The target was a bacterial Transposase IS200 like protein.

Target sequence: MPYRLNPSYANQFYHIYNRGNNRENIFFESRNYLYFLQRLLEIFNNKIDLIAYCLMPNHYHLTVIPLNDGEIEKAMQKISTGYTRAINKSLNRTGHLFSGRYKSKLIPDDNYLIHLVRYIHLNPVRAGLVDRLEDWEFSSYRE

Starting minibinder sequence: MKYRRLRFVFPYKLKGEEREVTVYQEIEIDDDDEETIKSAEEAAADYAELQADFLIEQIKEEEQ

Here is the predicted structure of the unmutated complex.
Amino acid sequence: MPYRLNPSYANQFYHIYNRGNNRENIFFESRNYLYFLQRLLEIFNNKIDLIAYCLMPNHYHLTVIPLNDGEIEKAMQKISTGYTRAINKSLNRTGHLFSGRYKSKLIPDDNYLIHLVRYIHLNPVRAGLVDRLEDWEFSSYRE
Amino acid sequence: MKYRRLRFVFPYKLKGEEREVTVYQEIEIDDDDEETIKSAEEAAADYAELQADFLIEQIKEEEQ
Repeated sequence: MPYRLNPSYANQFYHIYNRGNNRENIFFESRNYLYFLQRLLEIFNNKIDLIAYCLMPNHYHLTVIPLNDGEIEKAMQKISTGYTRAINKSLNRTGHLFSGRYKSKLIPDDNYLIHLVRYIHLNPVRAGLVDRLEDWEFSSYRE
Repeated sequence: MKYRRLRFVFPYKLKGEEREVTVYQEIEIDDDDEETIKSAEEAAADYAELQADFLIEQIKEEEQ
């Protein structure tokens, strides 16, 4: 089943994903990851619960629960725009950082969620960035 | 711990040729019931499709 942008509904689990344009990284140094996480937490505060995440150099995965209908759409638009502007300014670049809109999928049940979270946390090891899951600083594995 | 390795094959067209990309996923099974295993397989299949879409787009951009 394809991921697509749909209205989000309160108190349901969603998998959120996006990637960089044409092989480009979206995170270039440690402080880029930390800034993105800071923006997530600020914008999500009292609106969206962040359940799990993994930030990879050229894409990210989140699992979230919005507290109200439509919160994911508003939050992700703010995050994407603000982060892109900050990176473009920092690196003296122009244009889109992400290849398109974020993708979203309703998570149908708890067993699906558990396995999805495992796959998300495995990304850094599968990509060869680290040898052990706990060594990738920019995921929720240790949390 | 018991694991099952799943193989997913995704066809695509490039430059008039039929091609495919293969993605592997592992699911953990520990004497789980069939419903739990099916949910794990569904998650694996959906995630494999995302990975395949990413790989296919990379291949198309590199060869164009």

Nothing was measured in a lab: every structure was computed, and each effect was judged from a model's assessment of the predicted interface.

## Candidate 1: E49V

Introduced into the starting design, the first reference, E49V produced a predicted loss in binding. It replaced an acid in the binder's helix with a branched hydrophobic residue. Neither version had a reliable placement on the target, so contacts could not explain the loss.

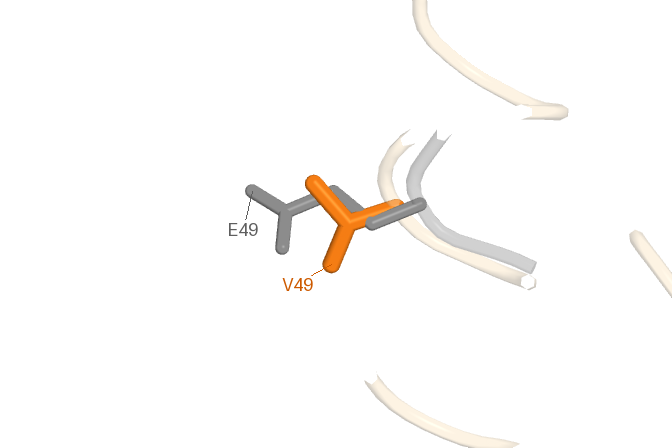
E49V with the old binder overlaid on the new pose, old side chain gray and new orange; target residues, blue in these close-ups, are too distant to appear. In every panel, a dashed line is a polar contact in that particular model; the description keeps to bonds found in a majority of the models.

## Candidate 2: S39G + A44Y + Q51W + F54D

With S39G + A44Y + Q51W + F54D present, the binder's modelled hold loosened. All four swaps lay in its helix. The complex remained uncertain, and no swap could be singled out.

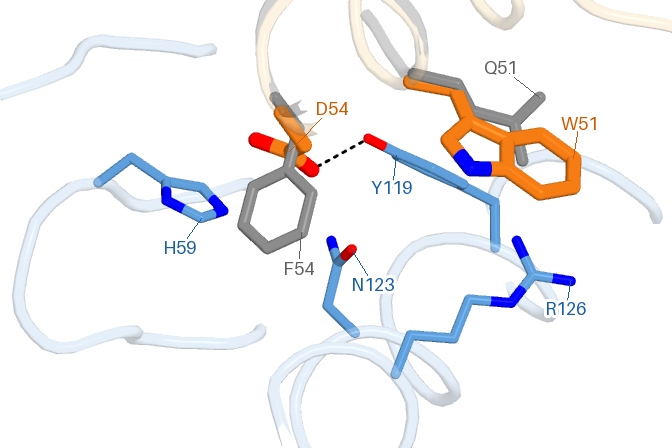
F54D and Q51W with target His59, Tyr119, Asn123 and Arg126, the old binder overlaid on the new pose.

## Candidate 3: E26Q

What E26Q did to predicted binding was reduce it. The swap removed a charge from the binder's second strand, but there was still no trustworthy pose to interpret.

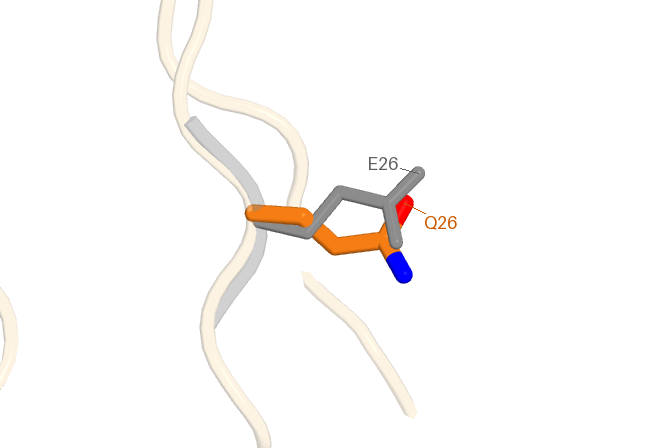
E26Q, with no target residue near enough to show.

## Candidate 4: A43K + A44G

Taken together, A43K + A44G appeared to disfavor predicted binding. Glycine may have destabilized the binder's helix, though the unsettled pose left the cause open. The starting design remained the reference.

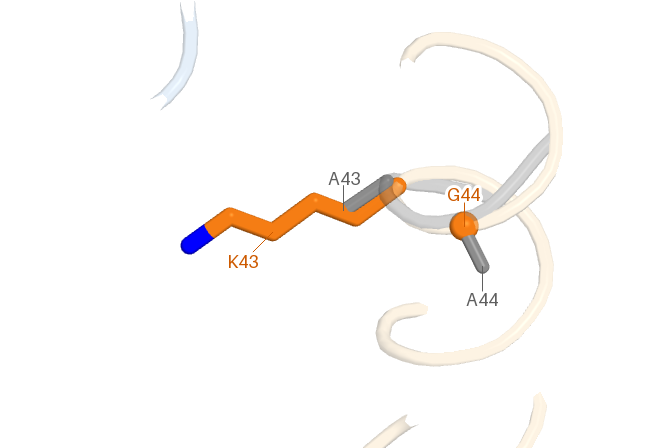
A43K and A44G, the old binder overlaid on the new pose, with no target residue nearby.

## Candidate 5: Y47W

Carrying Y47W, the binder formed a stronger predicted interaction than the reference. A credible pose emerged, with the helix's new Trp47 against target His61, Leu116, Tyr119, Ile120 and Asn123. The broad indole ring probably covered this largely hydrophobic patch better than tyrosine could. The swap was kept.

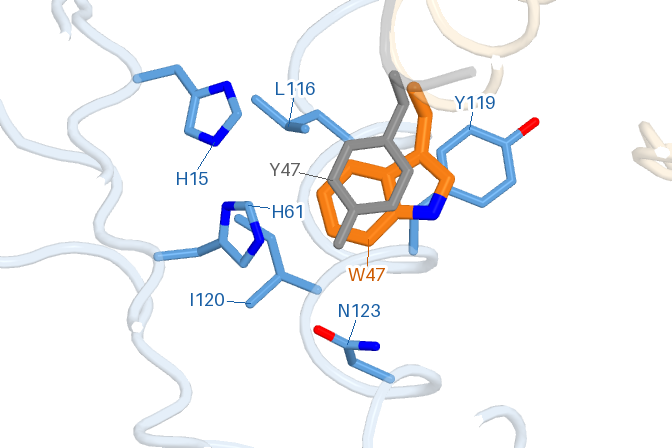
Y47W among target His15, His61, Leu116, Tyr119, Ile120 and Asn123.

## Candidate 6: S39R

The S39R variant was predicted to bind less tightly than the reference. In the binder's helix, Ser39 had hydrogen-bonded to target Asp109 and touched Asn111. Arginine made a salt bridge to Asp109 and contacted Pro108 and Asn111, but binder Thr36 lost its packing against Asn111. Despite the matching charge, the long side chain may have fitted poorly here, and the swap was dropped.

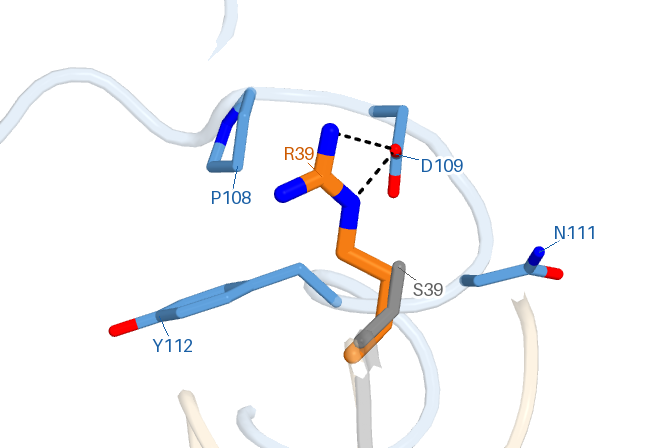
S39R with target Pro108, Asp109, Asn111 and Tyr112.

## Candidate 7: E28F + W47R

Introduced into the reference, E28F + W47R produced a large predicted loss, and the pose became unreliable. Phenylalanine removed the salt bridge from Glu28, on the binder's strand, to target Arg118, while arginine put a charge where Trp47 had covered target Leu116 and Ile120. Either could have contributed.

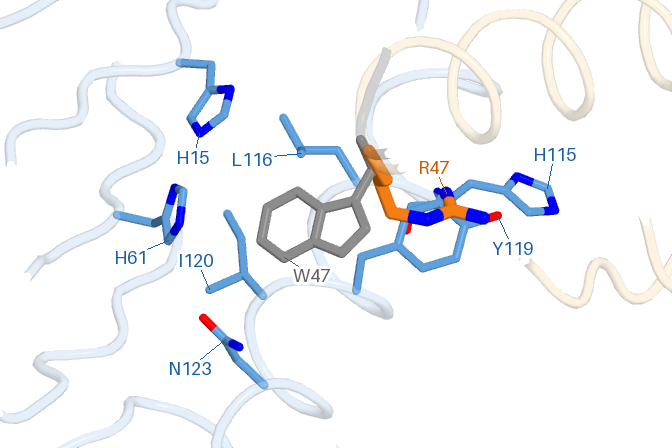
W47R overlaid on the earlier pose, with target His61, Leu116, Tyr119 and Ile120 among the residues shown.

## Candidate 8: I27L + T36S

With I27L + T36S present, the modelled hold tightened. On the binder's strand, Ile27 had grazed target Tyr119, and leucine lightly touched His115 as well. In the helix, Thr36 had packed against and hydrogen-bonded to target Asn111, whereas serine made a backbone hydrogen bond to it.

Binder Gln25 also came to rest on target Tyr119, and binder Glu26 gained a backbone hydrogen bond to Tyr119 and a salt bridge to target Arg126. The strand may have seated better, though neither swap could take sole credit. Both were carried forward.

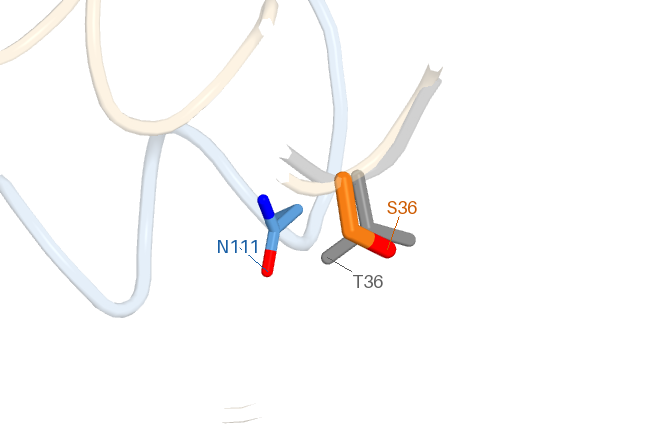
T36S beside target Asn111.

## Candidate 9: L27S + A40L + A43F + W47T

What L27S + A40L + A43F + W47T did to predicted binding was reduce it sharply, leaving no dependable pose. Binder Ala40 and Ala43 had sat against target His115 and Tyr112, where larger residues might crowd the helix. Meanwhile, the swaps at binder positions 27 and 47 stripped away hydrophobic surface. These effects could not be separated.

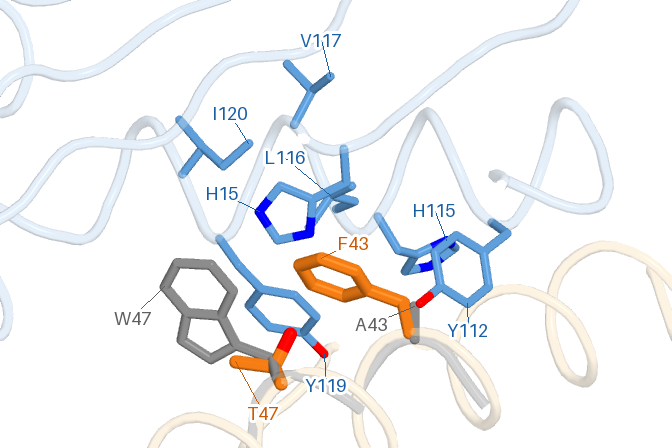
A43F and W47T overlaid on the earlier pose, with target residues including Tyr112, His115, Leu116 and Tyr119.

## Candidate 10: A44S + D46Y

Taken together, A44S + D46Y appeared to favor predicted binding. In the binder's helix, Ser44 kept alanine's contact with target Tyr119 and added a hydrogen bond to it. Asp46 had made a salt bridge to target Lys105 and a hydrogen bond to Tyr112. Tyr46 instead hydrogen-bonded to target His15 and lay against His15, Lys105, Tyr112 and Leu116.

Broader packing and the new hydrogen bonds plausibly outweighed the lost polar contacts and the loss of binder Gln25's packing on Tyr119. This became the reference.

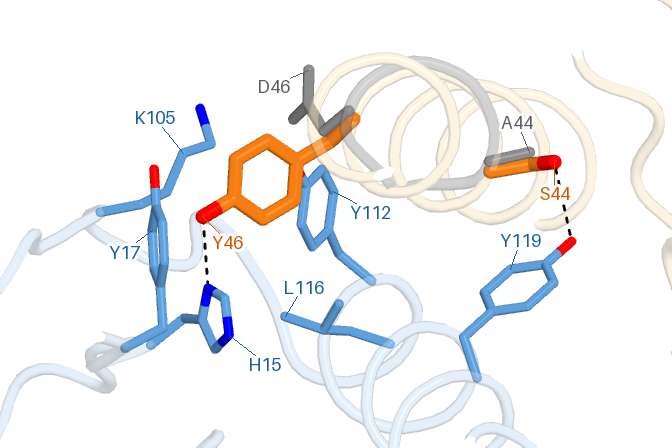
D46Y and A44S with target His15, Tyr17, Lys105, Tyr112, Leu116 and Tyr119.

## Candidate 11: L27I + W47Y

Carrying L27I + W47Y, the binder formed a far weaker predicted interaction. Binder Ile27 settled against target His115, and Tyr47 kept most of tryptophan's neighbors while hydrogen-bonding to target His61 and Asn123. Binder Gln25 also bonded to target Arg126. However, the salt bridge from binder Asp30 to target Arg118 disappeared, as did the hydrogen bond from binder Ser44 to target Tyr119. The new bonds apparently did not make up for these losses and the smaller ring.

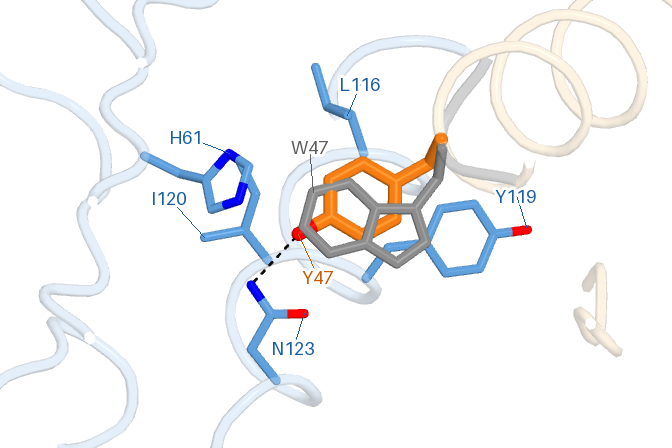
W47Y with target His61, Leu116, Tyr119, Ile120 and Asn123.

## Candidate 12: L50V

Taken alone, L50V was predicted to bind less tightly than the reference. Both side chains at this binder helix position rested on target Tyr17. With valine, binder Phe54 also reached target Tyr17 and His61, and binder Glu57 reached Arg19. The contacts did not explain the decline, and the reference stood.

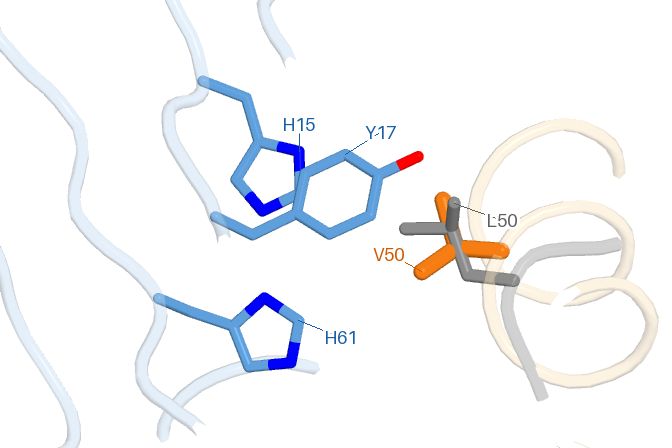
L50V with target His15, Tyr17 and His61.

## Candidate 13: W47Y + Q58E

Introduced into the reference, W47Y + Q58E produced a predicted loss. Binder Tyr47 again hydrogen-bonded to target His61 and Asn123, and binder Gln25 gained contacts with target Tyr119 and Arg126. Farther along the helix, Glu58 lay against target Arg23 as glutamine had, without forming a salt bridge. Alongside candidates 5 and 11, this suggested that ring size mattered more than hydrogen bonding at position 47.

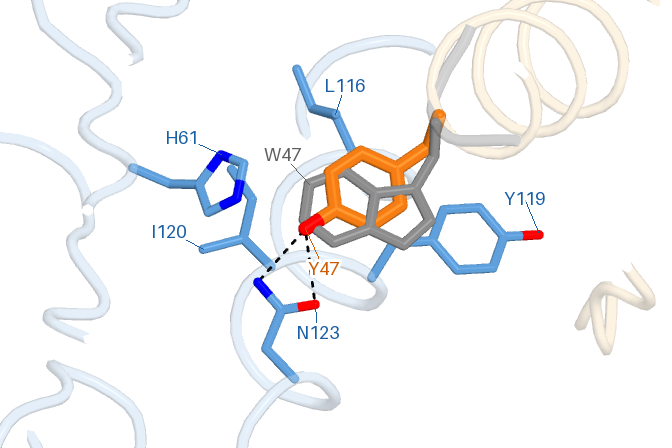
W47Y among target His61, Leu116, Tyr119, Ile120 and Asn123.

## Candidate 14: E28R

With E28R present, the modelled hold stayed about the same. Binder Glu28 had made a backbone hydrogen bond to target Arg118. Arginine made one to target His115 instead and lay against Arg118 despite their like charges. Backbone bonding may have made this strand position tolerant of charge reversal. The reference was unchanged.

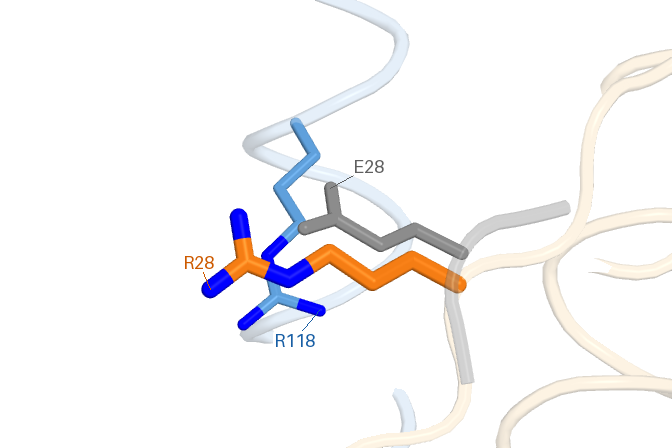
E28R beside target Arg118.

## Candidate 15: E28W + S44V + Y46E + Q51L

What E28W + S44V + Y46E + Q51L did to predicted binding was reduce it greatly, and the binder no longer docked convincingly. Valine lacked the hydroxyl with which binder Ser44 could bond to target Tyr119, and glutamate removed the ring that had spanned target His15, Lys105, Tyr112 and Leu116. Binder Glu28 had bonded through backbone to target Arg118, and Gln51 had only brushed target Asn123. The changes at 44 and 46 were plausible causes, but neither was isolated.

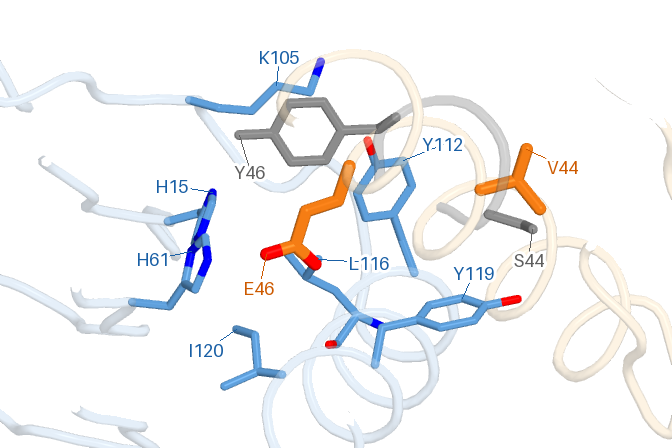
Y46E and S44V overlaid on the earlier pose, with target residues including His15, Lys105, Tyr112 and Tyr119.

## Candidate 16: E28R + L50V

Taken together, E28R + L50V appeared neutral for predicted binding and were not kept. Binder Arg28 lay against target Arg118 without the backbone hydrogen bond, and Val50 stayed on target Tyr17. Binder Phe54 gained packing on target Tyr17 and His61, and binder Glu61 formed a salt bridge to target Arg19. Valine's cost on its own thus seemed to depend on context.

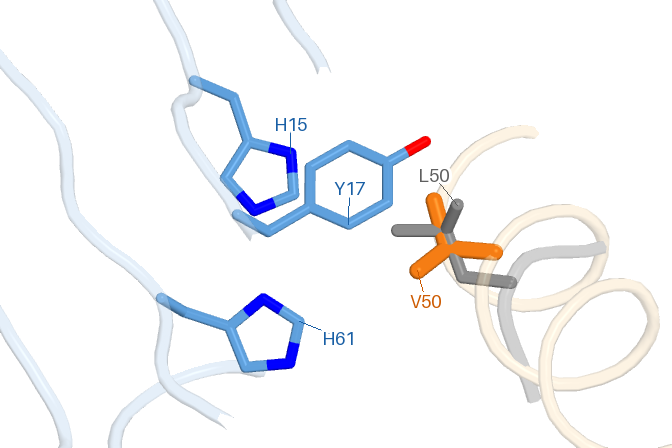
L50V near target His15, Tyr17 and His61.

## Candidate 17: E26P + Y46E

Carrying E26P + Y46E, the binder formed a much weaker predicted interaction, with no reliable pose. Binder Glu26 had made a backbone hydrogen bond to target Tyr119, and proline, which lacks an amide hydrogen, could have disrupted the strand there. Losing binder Tyr46 again accompanied a steep decline, though again with another change present.

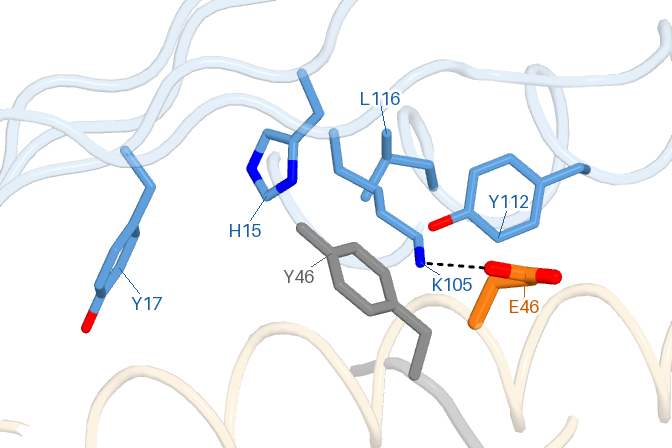
Y46E with target His15, Tyr17, Lys105, Tyr112 and Leu116.

## Candidate 18: Q25L + E28R + L50V + E62A

The Q25L + E28R + L50V + E62A variant was predicted to bind more tightly than the reference. On the binder's strand, Leu25 packed against target Tyr119, which glutamine had only skimmed, and Arg28 retained the backbone hydrogen bond to target Arg118. In the helix, Val50 stayed on target Tyr17, and Ala62, like glutamate, hardly reached target Arg23. Binder Glu57 gained contact with target Arg19, while binder Glu26 lost its backbone bond to Tyr119.

Because E28R + L50V had been neutral, the gain pointed to Q25L, E62A or their interplay with that pair. Leucine against an aromatic ring offered the likeliest explanation. All four swaps were kept.

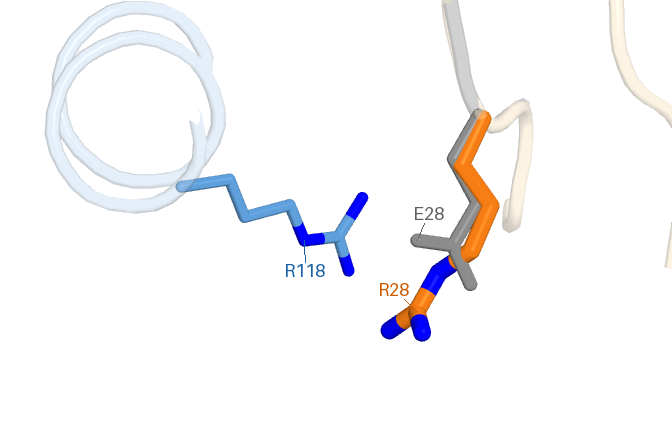
E28R next to target Arg118.

## The resulting design

Candidate 18 was the best overall, with a confidently modelled interface and far better predicted binding than the start.

Final sequence: MKYRRLRFVFPYKLKGEEREVTVYLELRIDDDDEESIKSAEEASAYWAEVQADFLIEQIKEAEQ

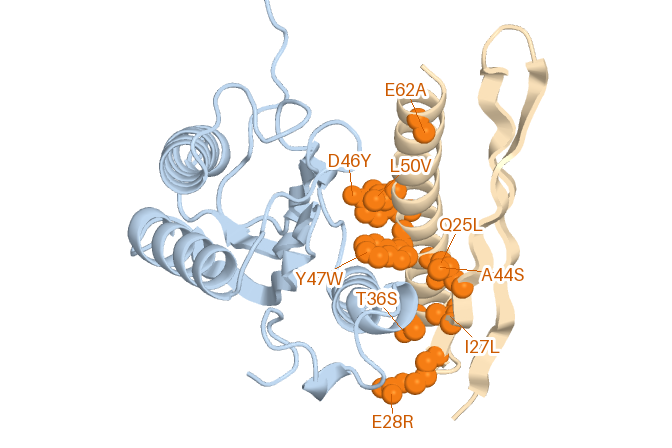
The final complex, target pale blue and binder pale orange, with side chains that differ from the start as orange spheres.

## What the predictions favored

The clearest preference was for tryptophan at binder position 47, covering target His61, Leu116, Tyr119, Ile120 and Asn123. Designs that combined it with tyrosine at 46, reaching target His15, Lys105 and Tyr112, and serine at 44, bonding to Tyr119, did better still. The same helix carried small residues at 36, 39, 40 and 43, facing target Asp109, Asn111, Tyr112 and His115.

On the strand, the best design placed leucines at 25 and 27 against target Tyr119 and His115. Position 28 accepted either charge, while Asp30 in the adjoining loop paired with target Arg118. Farther along the helix, hydrophobic Val50 and Phe54 met target Tyr17, Arg19 and His59, and Glu57 and Glu61 paired with Arg19.

The predictions argued against replacing binder Trp47, putting arginine at 39, or shortening Leu50 on its own. Glutamate at 46, proline at 26 and bulk at 40 or 43 also looked risky, though these were tried only in combinations. An extra salt bridge or hydrogen bond did not reliably improve predicted binding.